User: A tyrosine on a helix, with a glutamate right beside it, marks this site on a transcriptional regulator from Bacteroidota. The binder is an antibody Fv.

The target: MGGESISQENLTGNTGIEKGYHCPGHDTLKLLAAKWNPLIFRMVYERPVRFSEMLRKLPGSNRQSLAVALKELEHAGMLHRVTVKLKPLHVEYTLTEKGSAMIEVYRQVYKADKLDKNAS

The starting design: VH: EVQLVESGGGLVQPGRSLRLSCTTSGFTFSRFDMSWFRQAPGKGLEWVGFIRGKAKGSTAEYAAFVKGRFTISRDDSRSIAYLQMTSLKPEDTAVYYCSRYDVWLGTNLYWGQGTLVTVSS VL: DILMTQTPLSLSVTPGQPASISCKSSQSLVNSNGETLLYWYLQKPGQSPQLLIYEAPFRFSGVPERFSGSGSGTDFTLKIRRVEAEDVGVYYCMQSLQTTLTFGQGTKVEIK

Predicted starting complex, target first:
């Protein structure tokens, strides 16, 4: 079922890049590489995390950029935003099943990068 | 802060049963594989077994010497791992440790303080 | 099961002197991804094991630079460049290539 869309849309390729080929997972890879996302995944993998905790732990982050990153991850189905309590408001972020699967992608990148630096 | 605390050890007669608990906090317990190790007095470390996280079906594996007598289980709602030991023998006398696997390091990184089980008449 | 053999089983070292511990496995510890699944733990007196070295040469965070791991395949070495009093305890190599984890017998390091 899913393979049908690959052949047609890739072949019409109107991007100016190699015609007839589409890189599966390209949008996901771009999302995973965004500035804060590797660190967000690492934190949320261990346990549910609040926005304020992420803001404190991500040096150089600000409310607006972090909020955008979290919304993008939520929209992509990587995170759940969970309301734990309404008074006072307590919201946490958790990994979805899809988000949890991405940890292995990050881990493999880390291992490959480690090989280059430790070529021993 | 990841914490693991073993409990339930003590003196028990051969042939009896004992259940050890590993109470955890500071991490999403259901996501992680949990291991049990033991160390007889004055001896080396020995792997007992482990139980996989919820996403991997919570299945358990055991070392050959304890398979059939011990059962590892988990209660994800309470964040507790268990080691149920039956038909205990004097050679099961050891400090028992629980430990949490760390995916980035590929090994067990966090260890509890251990609980002593003494099997003696 | 993969047999792990450590030598020596006991080592008495003058403070500031080097120490070297050998670990041999009965088969290669390299997996299909090229990773060497060999680990070193230290158990200080009265304490739980703590990780020193992972995947053969890599120091765990916070482990002093005087500790180094080396080796490949089946032959591995842990070196302590200058032994300090806090380094006393039992050192274990461990493999995680197979589901059944196995340790070496342990090497007790003492200060003389």
């Amino acid at each position: 079922m899913g393979g049908e869309s690959i052949s047609q849309e890739n072949l019409t390729g109107n991007t100016g890049i190699e015609k007839g080929y589409h890189c599966p997972g390209h949008d996901t890879l771009k999302l995973l590489a965004a500035k804060w996302n590797p660190l967000i995944f690492r934190m949320v993998y261990e346990r549910p995390v609040r926005f304020s905790e992420m803001l404190r732990k991500l040096p150089g982050s600000n409310r607006q950029s972090l909020a955008v990153a979290l919304k993008e991850l939520e929209h992509a189905g990587m995170l759940h935003r969970v309301t734990v309590k309404l008074k006072p408001l307590h919201v946490e972020y958790t990994l979805t099943e899809k988000g949890s699967a991405m940890i292995e992608v990050y881990r493999q990148v880390y291992k490959a990068d480690k090989l280059d630096k430790n070529a021993s | 802060e990841v914490q693991l605390v073993e409990s339930g050890g003590g003196l028990v007669q051969p042939g009896r049963s004992l259940r050890l608990s590993c109470t955890t906090s500071g991490f999403t317990f259901s996501r992680f594989d949990m291991s049990w190790f033991r160390q007889a007095p004055g001896k080396g470390l020995e792997w007992v077994g482990f139980i996989r996280g919820k996403a991997k079906g919570s299945t358990a594996e055991y070392a050959a010497f304890v398979k059939g007598r011990f059962t590892i289980s988990r209660d994800d709602s309470r964040s507790i791992a268990y080691l149920q030991m039956t038909s205990l023998k004097p050679e099961d006398t050891a400090v028992y440790y629980c430990s949490r696997y760390d995916v980035w390091l590929g090994t067990n990184l966090y260890w509890g303080q251990g609980t002593l089980v003494t099997v003696s008449s | 099961d993969i047999l792990m053999t450590q030598t020596p089983l006991s080592l008495s070292v003058t403070p500031g002197q080097p120490a070297s511990i050998s670990c041999k496995s009965s088969q290669s510890l390299v997996n299909s991804n090229g990773e060497t699944l060999l680990y070193w733990y230290l158990q200080k007196p009265g304490q739980s094991p703590q990780l020193l070295i992972y995947e053969a040469p890599f120091r765990f965070s916070g482990v002093p630079e005087r500790f180094s791991g080396s080796g490949s395949g089946t032959d591995f070495t842990l070196k302590i460049r200058r032994v300090e009093a806090e380094d006393v305890g039992v050192y274990y190599c461990m493999q995680s290539l197979q589901t059944t984890l196995t340790f070496g017998q342990g090497t007790k390091v003492e200060i003389k």

How are its variants judged?

Reply: Every structure and outcome here is computed, and no affinity is measured. Each variant is compared with the best design so far. Numbering is sequential along each chain; binder residues are marked VH or VL, and all others are the target's.

User: What happens with VH Phe27 to Glu and VH Phe32 to Ile?

Reply: In CDR-H1, VH Phe27 grazes Glu46 and Arg47, while VH Phe32 rests against Tyr45 and Glu46. The variant is predicted to bind much more weakly. No reliable pose emerges. Losing the rings may unsettle the loop, but the replacements cannot be judged separately.

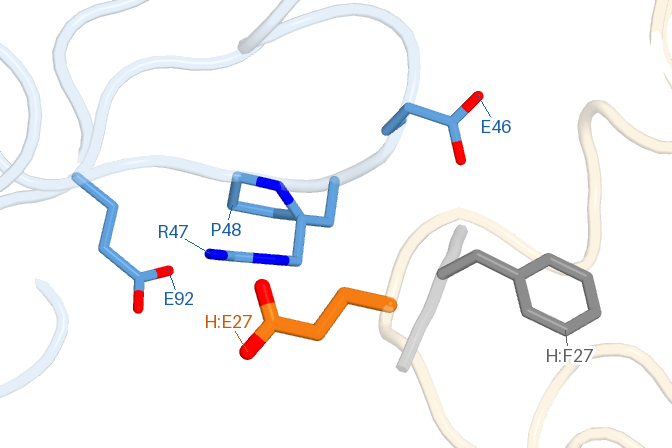
VH Phe27 to Glu, overlaid on the earlier pose near Glu46 and Arg47, with the old side chain gray, the new one orange and target residues blue. The close-ups each come from a single predicted structure, whose polar contacts are dashed; a bond that most other predictions lack is treated as absent in the text.

User: And VH Trp104 to Gln?

Reply: This CDR-H3 tryptophan lies against Arg42, Tyr106, Arg107 and Tyr110. Predicted binding is far weaker, with no dependable placement. Glutamine probably cannot replace a broad ring among aromatic side chains and arginine stems.

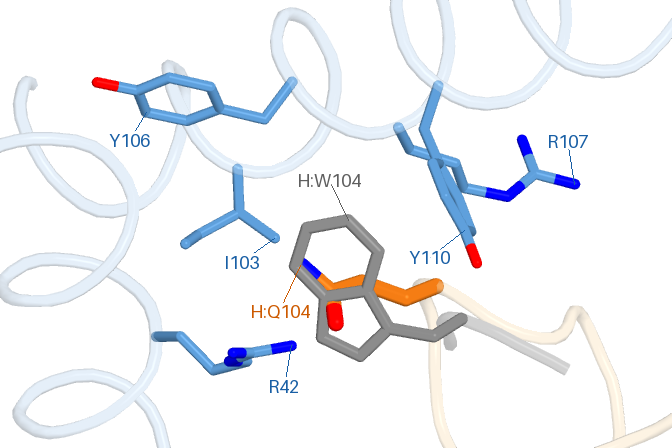
VH Trp104 to Gln beside Arg42, Tyr106, Arg107 and Tyr110.

User: What about VH Asn108 to Trp?

Reply: This CDR-H3 asparagine has no lasting contact with the target. The variant is predicted to bind more tightly and becomes the best design so far. The tryptophan makes no lasting contact either, so the interface does not explain the gain; it might support the loop's shape.

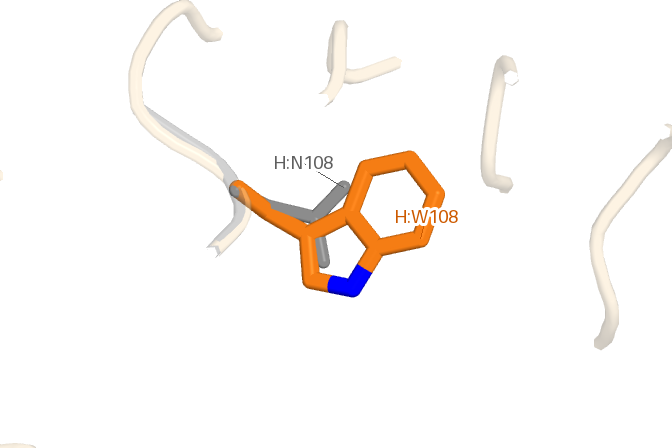
VH Asn108 to Trp, with no target residue close enough to draw.

User: With that carried forward, how do VH Arg31 to Lys and VH Phe32 to Tyr fare?

Reply: VH Arg31 leans on Tyr45 and hydrogen-bonds to its backbone, and VH Phe32 touches Tyr45 and Glu46. The pair is predicted to bind far more weakly. Its pose is uncertain. Both replacements are conservative, which suggests a fit sensitive to small differences at one position or both.

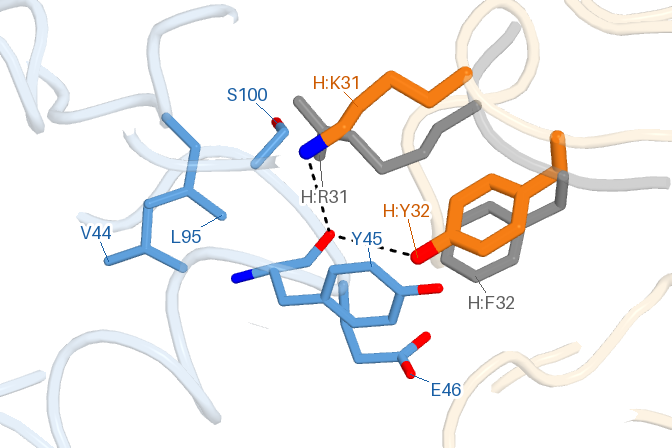
VH Arg31 to Lys and VH Phe32 to Tyr near Tyr45 and Glu46.

User: What does VH Val103 to Arg do?

Reply: The valine, in CDR-H3, sits against Tyr45 and Arg107. Much weaker binding is predicted. The arginine keeps the Tyr45 contact, forms a salt bridge with Glu104 and hydrogen-bonds through its backbone to Arg107. Those contacts look favorable and do not explain the loss, though the longer side chain may be awkward in this pose.

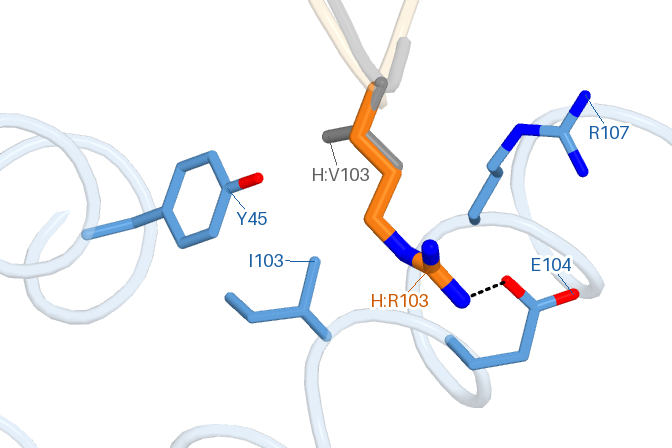
VH Val103 to Arg among Tyr45, Ile103, Glu104 and Arg107.

User: How about VH Arg100 to Phe with VL Glu55 to Asp?

Reply: Both original residues form salt bridges, VH Arg100 with Glu46 and VL Glu55 with Lys114. This variant is expected to bind much more weakly. It has no trustworthy pose. Phenylalanine removes the charge facing Glu46, and the shorter aspartate may fall short of the lysine.

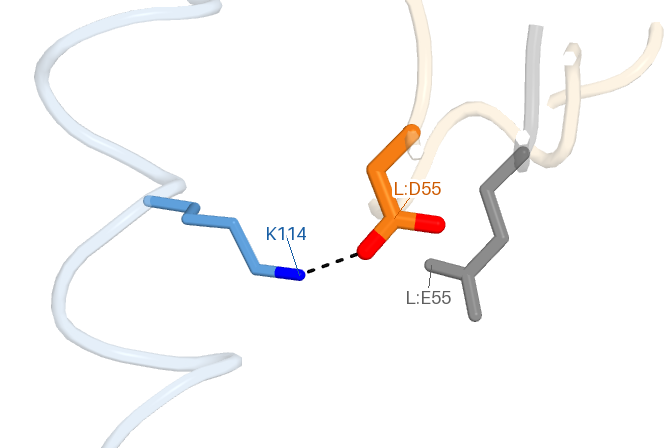
VL Glu55 to Asp near Lys114.

User: And VH Arg31 to Met with VL Phe58 to Asp?

Reply: VH Arg31 holds Tyr45, while VL Phe58, in CDR-L2, lies along Lys114 and Asn118. The prediction is far weaker binding, without a settled pose. Methionine cannot donate arginine's hydrogen bond and aspartate offers little packing surface, so either could be responsible.

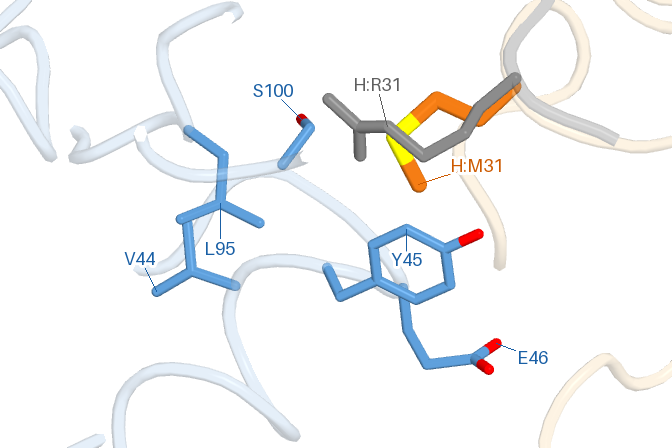
VH Arg31 to Met, overlaid on the earlier pose near Val44, Tyr45 and Glu46.

User: What about VH Arg100 to Lys and VL Tyr54 to Phe?

Reply: VH Arg100 pairs with Glu46, and the framework residue VL Tyr54 hydrogen-bonds to Tyr110. Binding is predicted to weaken sharply, and the complex cannot be placed reliably. Lysine keeps the charge but changes its geometry, while phenylalanine lacks the hydroxyl; their effects are not separable.

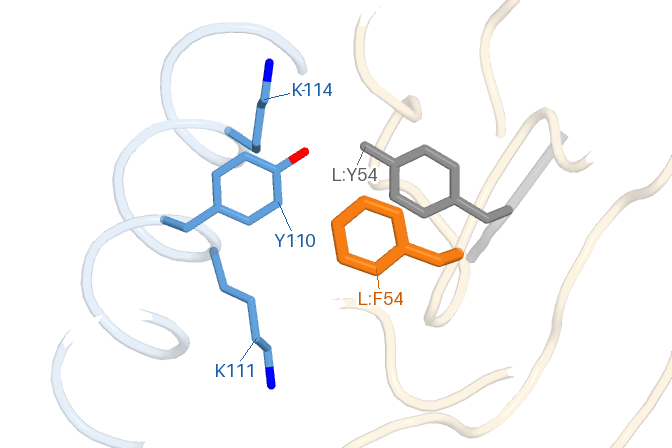
VL Tyr54 to Phe near Tyr110, Lys111 and Lys114.

User: What comes of VH Gly26 to Ile and VH Phe27 to Trp?

Reply: VH Gly26 only brushes Arg47, and VH Phe27 brushes Glu46 and Arg47. The variant is predicted to bind much more weakly. No convincing pose appears. Since the original contacts are so light, the added bulk may be distorting CDR-H1 itself.

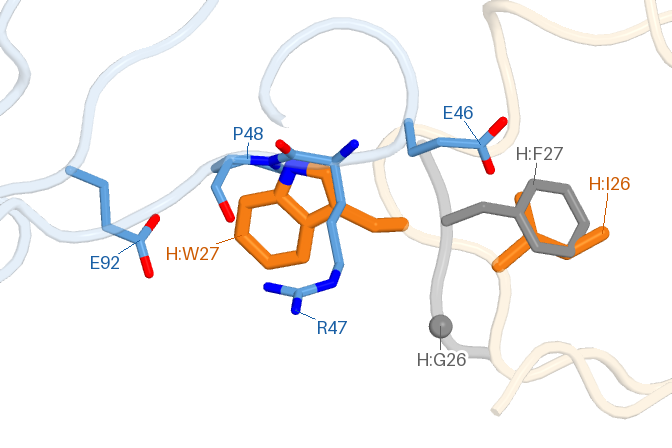
VH Gly26 to Ile and VH Phe27 to Trp, overlaid on the earlier pose near Glu46, Arg47 and Pro48.

User: And VH Asp102 to Ser?

Reply: This CDR-H3 aspartate sits near Glu46, negative against negative. The variant is predicted to bind more weakly. Serine makes no steady target contact, and relieving the repulsion should help, so the contacts leave the result unexplained.

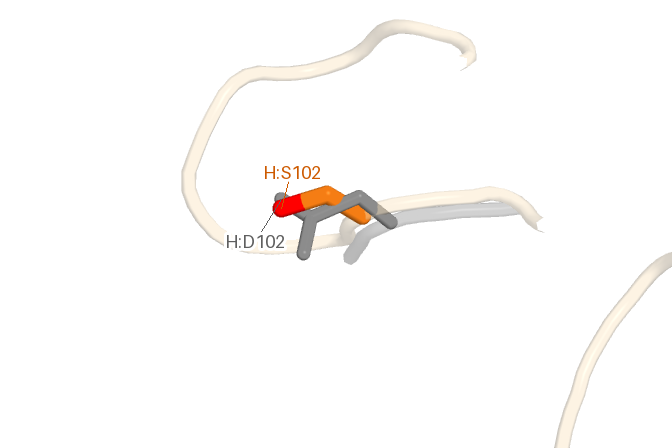
VH Asp102 to Ser, with no target residue within drawing range.

User: What if VH Arg31 to Leu comes with VH Trp108 to Asn?

Reply: VH Arg31 contacts Tyr45, while VH Trp108, here returned to its starting identity, has no stable target contact. Predicted binding is weaker. The leucine settles against Leu95 and Ser100, and the asparagine stays clear of the target. VH Lys54 reaches Glu97 and CDR-H3 gains hydrogen bonds to Tyr45 and Glu46, but those from VH Thr28 to Glu46 and VL Tyr54 to Tyr110 disappear. Undoing the earlier gain could account for some of the loss.

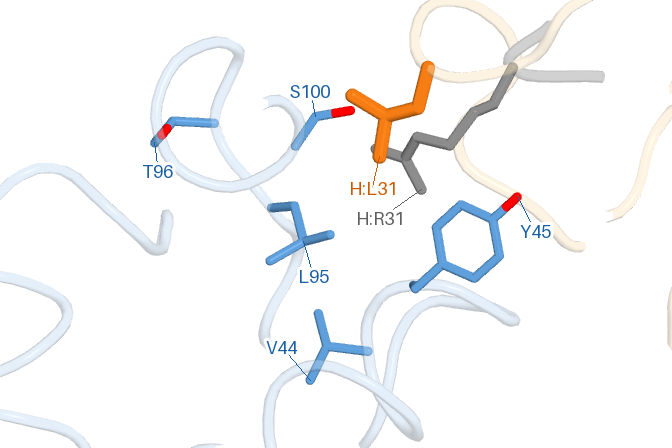
VH Arg31 to Leu near Tyr45, Leu95 and Ser100.

User: How do VH Thr28 to Leu and VH Arg100 to Leu fare?

Reply: Both original residues hold Glu46, VH Thr28 backbone to backbone and VH Arg100 by charge. The pair is predicted to bind far more weakly, with no clear pose. Leucine cannot form the salt bridge, and it might also shift the CDR-H1 backbone.

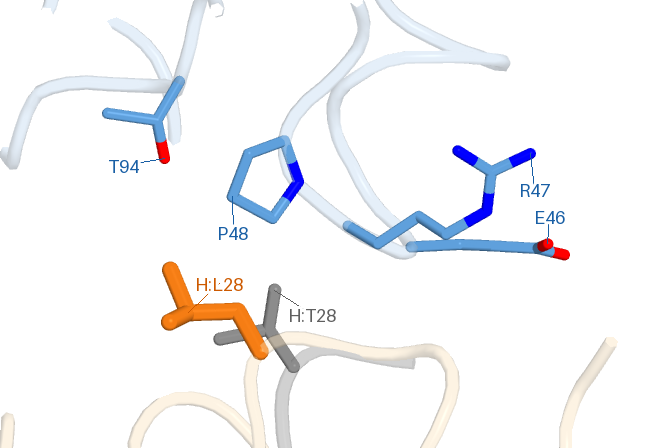
VH Thr28 to Leu near Glu46, Arg47 and Pro48.

User: And VH Phe32 to Tyr with VH Arg100 to Thr?

Reply: VH Phe32 covers Tyr45 and Glu46, and VH Arg100 supplies the glutamate's countercharge. Much weaker binding is expected, and the pose is unresolved. Every variant lacking VH Arg100 has fared poorly, suggesting that it matters, although each carries another replacement.

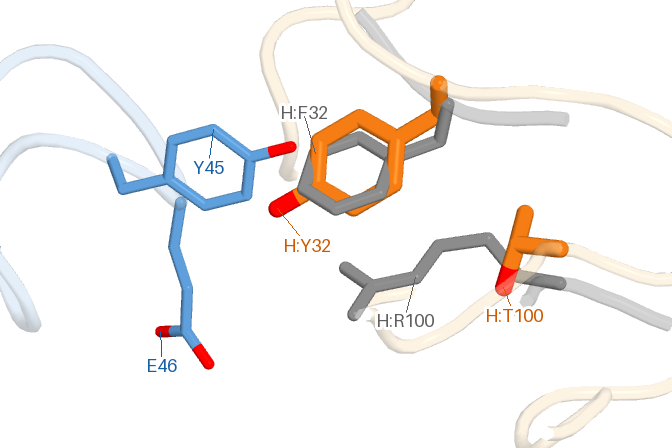
VH Phe32 to Tyr and VH Arg100 to Thr beside Tyr45 and Glu46.

User: What about VH Phe27 to Arg and VH Trp104 to Gly?

Reply: VH Phe27 skims Glu46 and Arg47, while VH Trp104 now nestles against Arg42, Ile103, Tyr106 and Arg107. The variant is predicted to bind much more weakly. It finds no reliable pose. Judging by the glutamine variant, removing the tryptophan's ring could be enough to explain this.

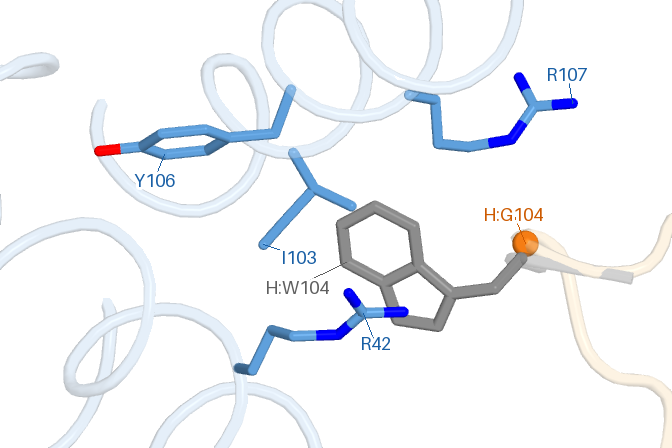
VH Trp104 to Gly, overlaid on the earlier pose among Arg42, Ile103, Tyr106 and Arg107.

User: What happens with VH Val103 to Arg plus VL Tyr54 to Trp?

Reply: VH Val103 touches Tyr45 and Arg107, and VL Tyr54 hydrogen-bonds to Tyr110. Together the replacements are predicted to bind more tightly, and both enter the best design so far.

The pose shifts. VH Arg103 lies against Tyr45 and Ile103, hydrogen-bonding to Ser100 and, through its own backbone, to Tyr45. VL Trp54 spreads over Tyr110 and Lys111. VH Trp104 trades packing on Arg107 for Phe41, and VH Asp102 pairs with Arg42, though VH Arg100 also nears that positive charge. VH Arg31 no longer packs on Tyr45, nor VH Phe32 on Glu46. Since the arginine alone fares poorly, the larger VL ring probably favors a pose that accommodates it.

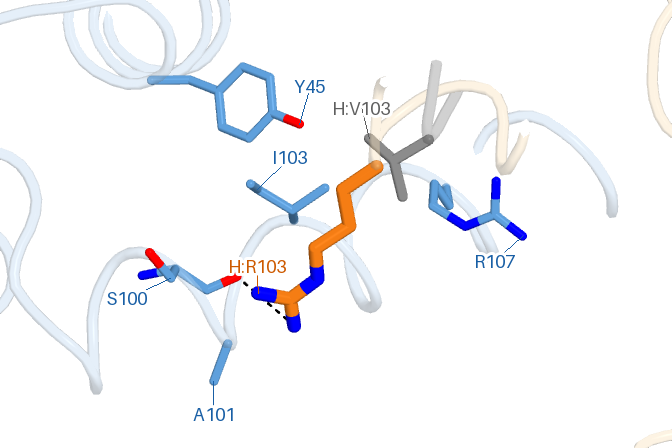
VH Val103 to Arg near Tyr45, Ser100, Ile103 and Arg107.

User: From there, what about VH Asp102 to Ser and VH Leu105 to Glu?

Reply: VH Asp102 now bridges to Arg42 but remains near Glu46, and VH Leu105 just grazes Arg107. Tighter binding is predicted, making this the best design so far. VH Glu105 takes over the Arg42 salt bridge, VH Ser102 lightly touches Tyr45, and VH Arg100 is no longer close to Arg42. Moving the acid seems to keep the attraction while easing repulsion. That may be why serine, unfavorable alone in the earlier pose, suits this combination.

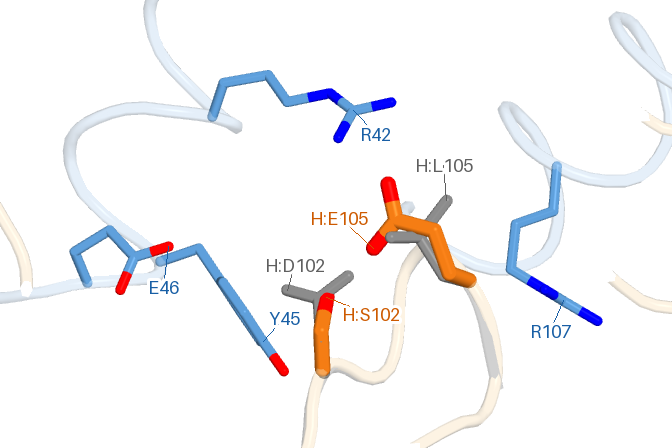
VH Asp102 to Ser and VH Leu105 to Glu near Arg42, Tyr45, Glu46 and Arg107.

User: And VH Gly26 to Asn with VH Phe27 to Asp?

Reply: VH Gly26 brushes Glu46 and Arg47, and VH Phe27 now rests on Glu46. This variant is predicted to bind more weakly. The asparagine only grazes Arg47, and the aspartate grazes Glu46, Arg47 and Pro48. VH Tyr110 gains a hydrogen bond and packing with Glu46, but hydrogen bonds from VH Thr28 to Glu46 and VH Arg103 to Ser100 are lost. The loop may need its glycine or its ring to hold position.

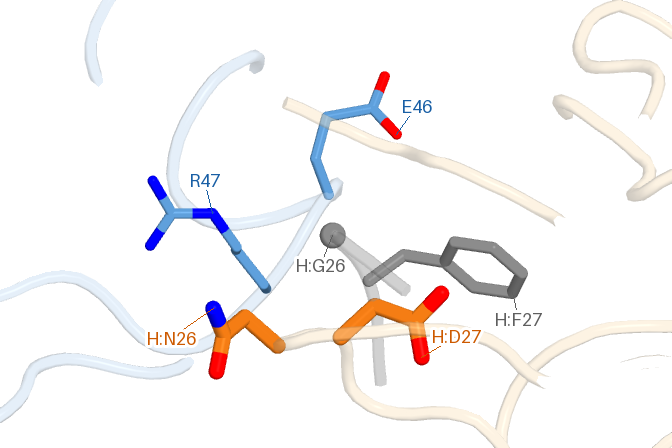
VH Gly26 to Asn and VH Phe27 to Asp beside Glu46 and Arg47.

User: Which design is best overall?

Reply: It carries VH Ser102, Arg103, Glu105 and Trp108, together with VL Trp54. It is predicted to bind much more tightly than the start, and its modelled interface is confident.

Its sequence: VH: EVQLVESGGGLVQPGRSLRLSCTTSGFTFSRFDMSWFRQAPGKGLEWVGFIRGKAKGSTAEYAAFVKGRFTISRDDSRSIAYLQMTSLKPEDTAVYYCSRYSRWEGTWLYWGQGTLVTVSS VL: DILMTQTPLSLSVTPGQPASISCKSSQSLVNSNGETLLYWYLQKPGQSPQLLIWEAPFRFSGVPERFSGSGSGTDFTLKIRRVEAEDVGVYYCMQSLQTTLTFGQGTKVEIK

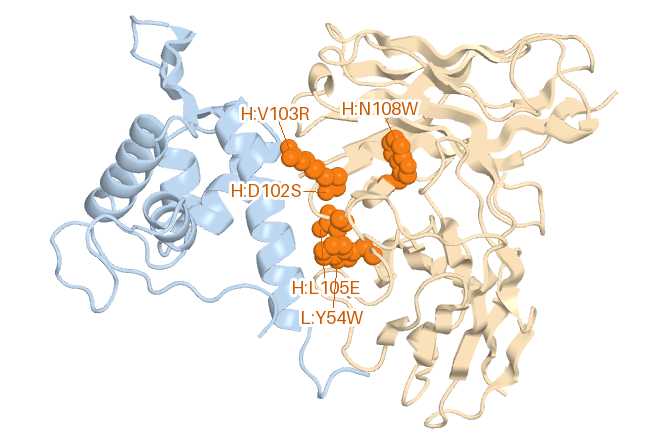
The whole final complex, with the target pale blue, the binder pale orange and side chains that differ from the start as orange spheres.

User: So what does this target want from a binder?

Reply: The predictions favor a large aromatic at VH Trp104, against Phe41, Arg42, Tyr45, Ile103 and Tyr106. Tyr45 also takes packing from VH Phe32 and VH Arg103, the latter favored only alongside VL Trp54. Glu46 is best served by the positive charge of VH Arg100 and the backbone of VH Thr28, with VH Phe27 resting on it.

The basic residues favor acids: VH Glu105 for Arg42, and VL Glu35 and VL Glu55 for Arg107 and Lys111. Rings at VL Trp54 and VL Phe58 cover Tyr110 and Lys111, and VH Trp108 is favored despite making no steady contact.

The predictions argue against shrinking VH Trp104 or removing the acid at VH position 102 without supplying another for Arg42. They also discourage replacing VH Arg100 or remodelling CDR-H1, though that evidence comes from paired replacements.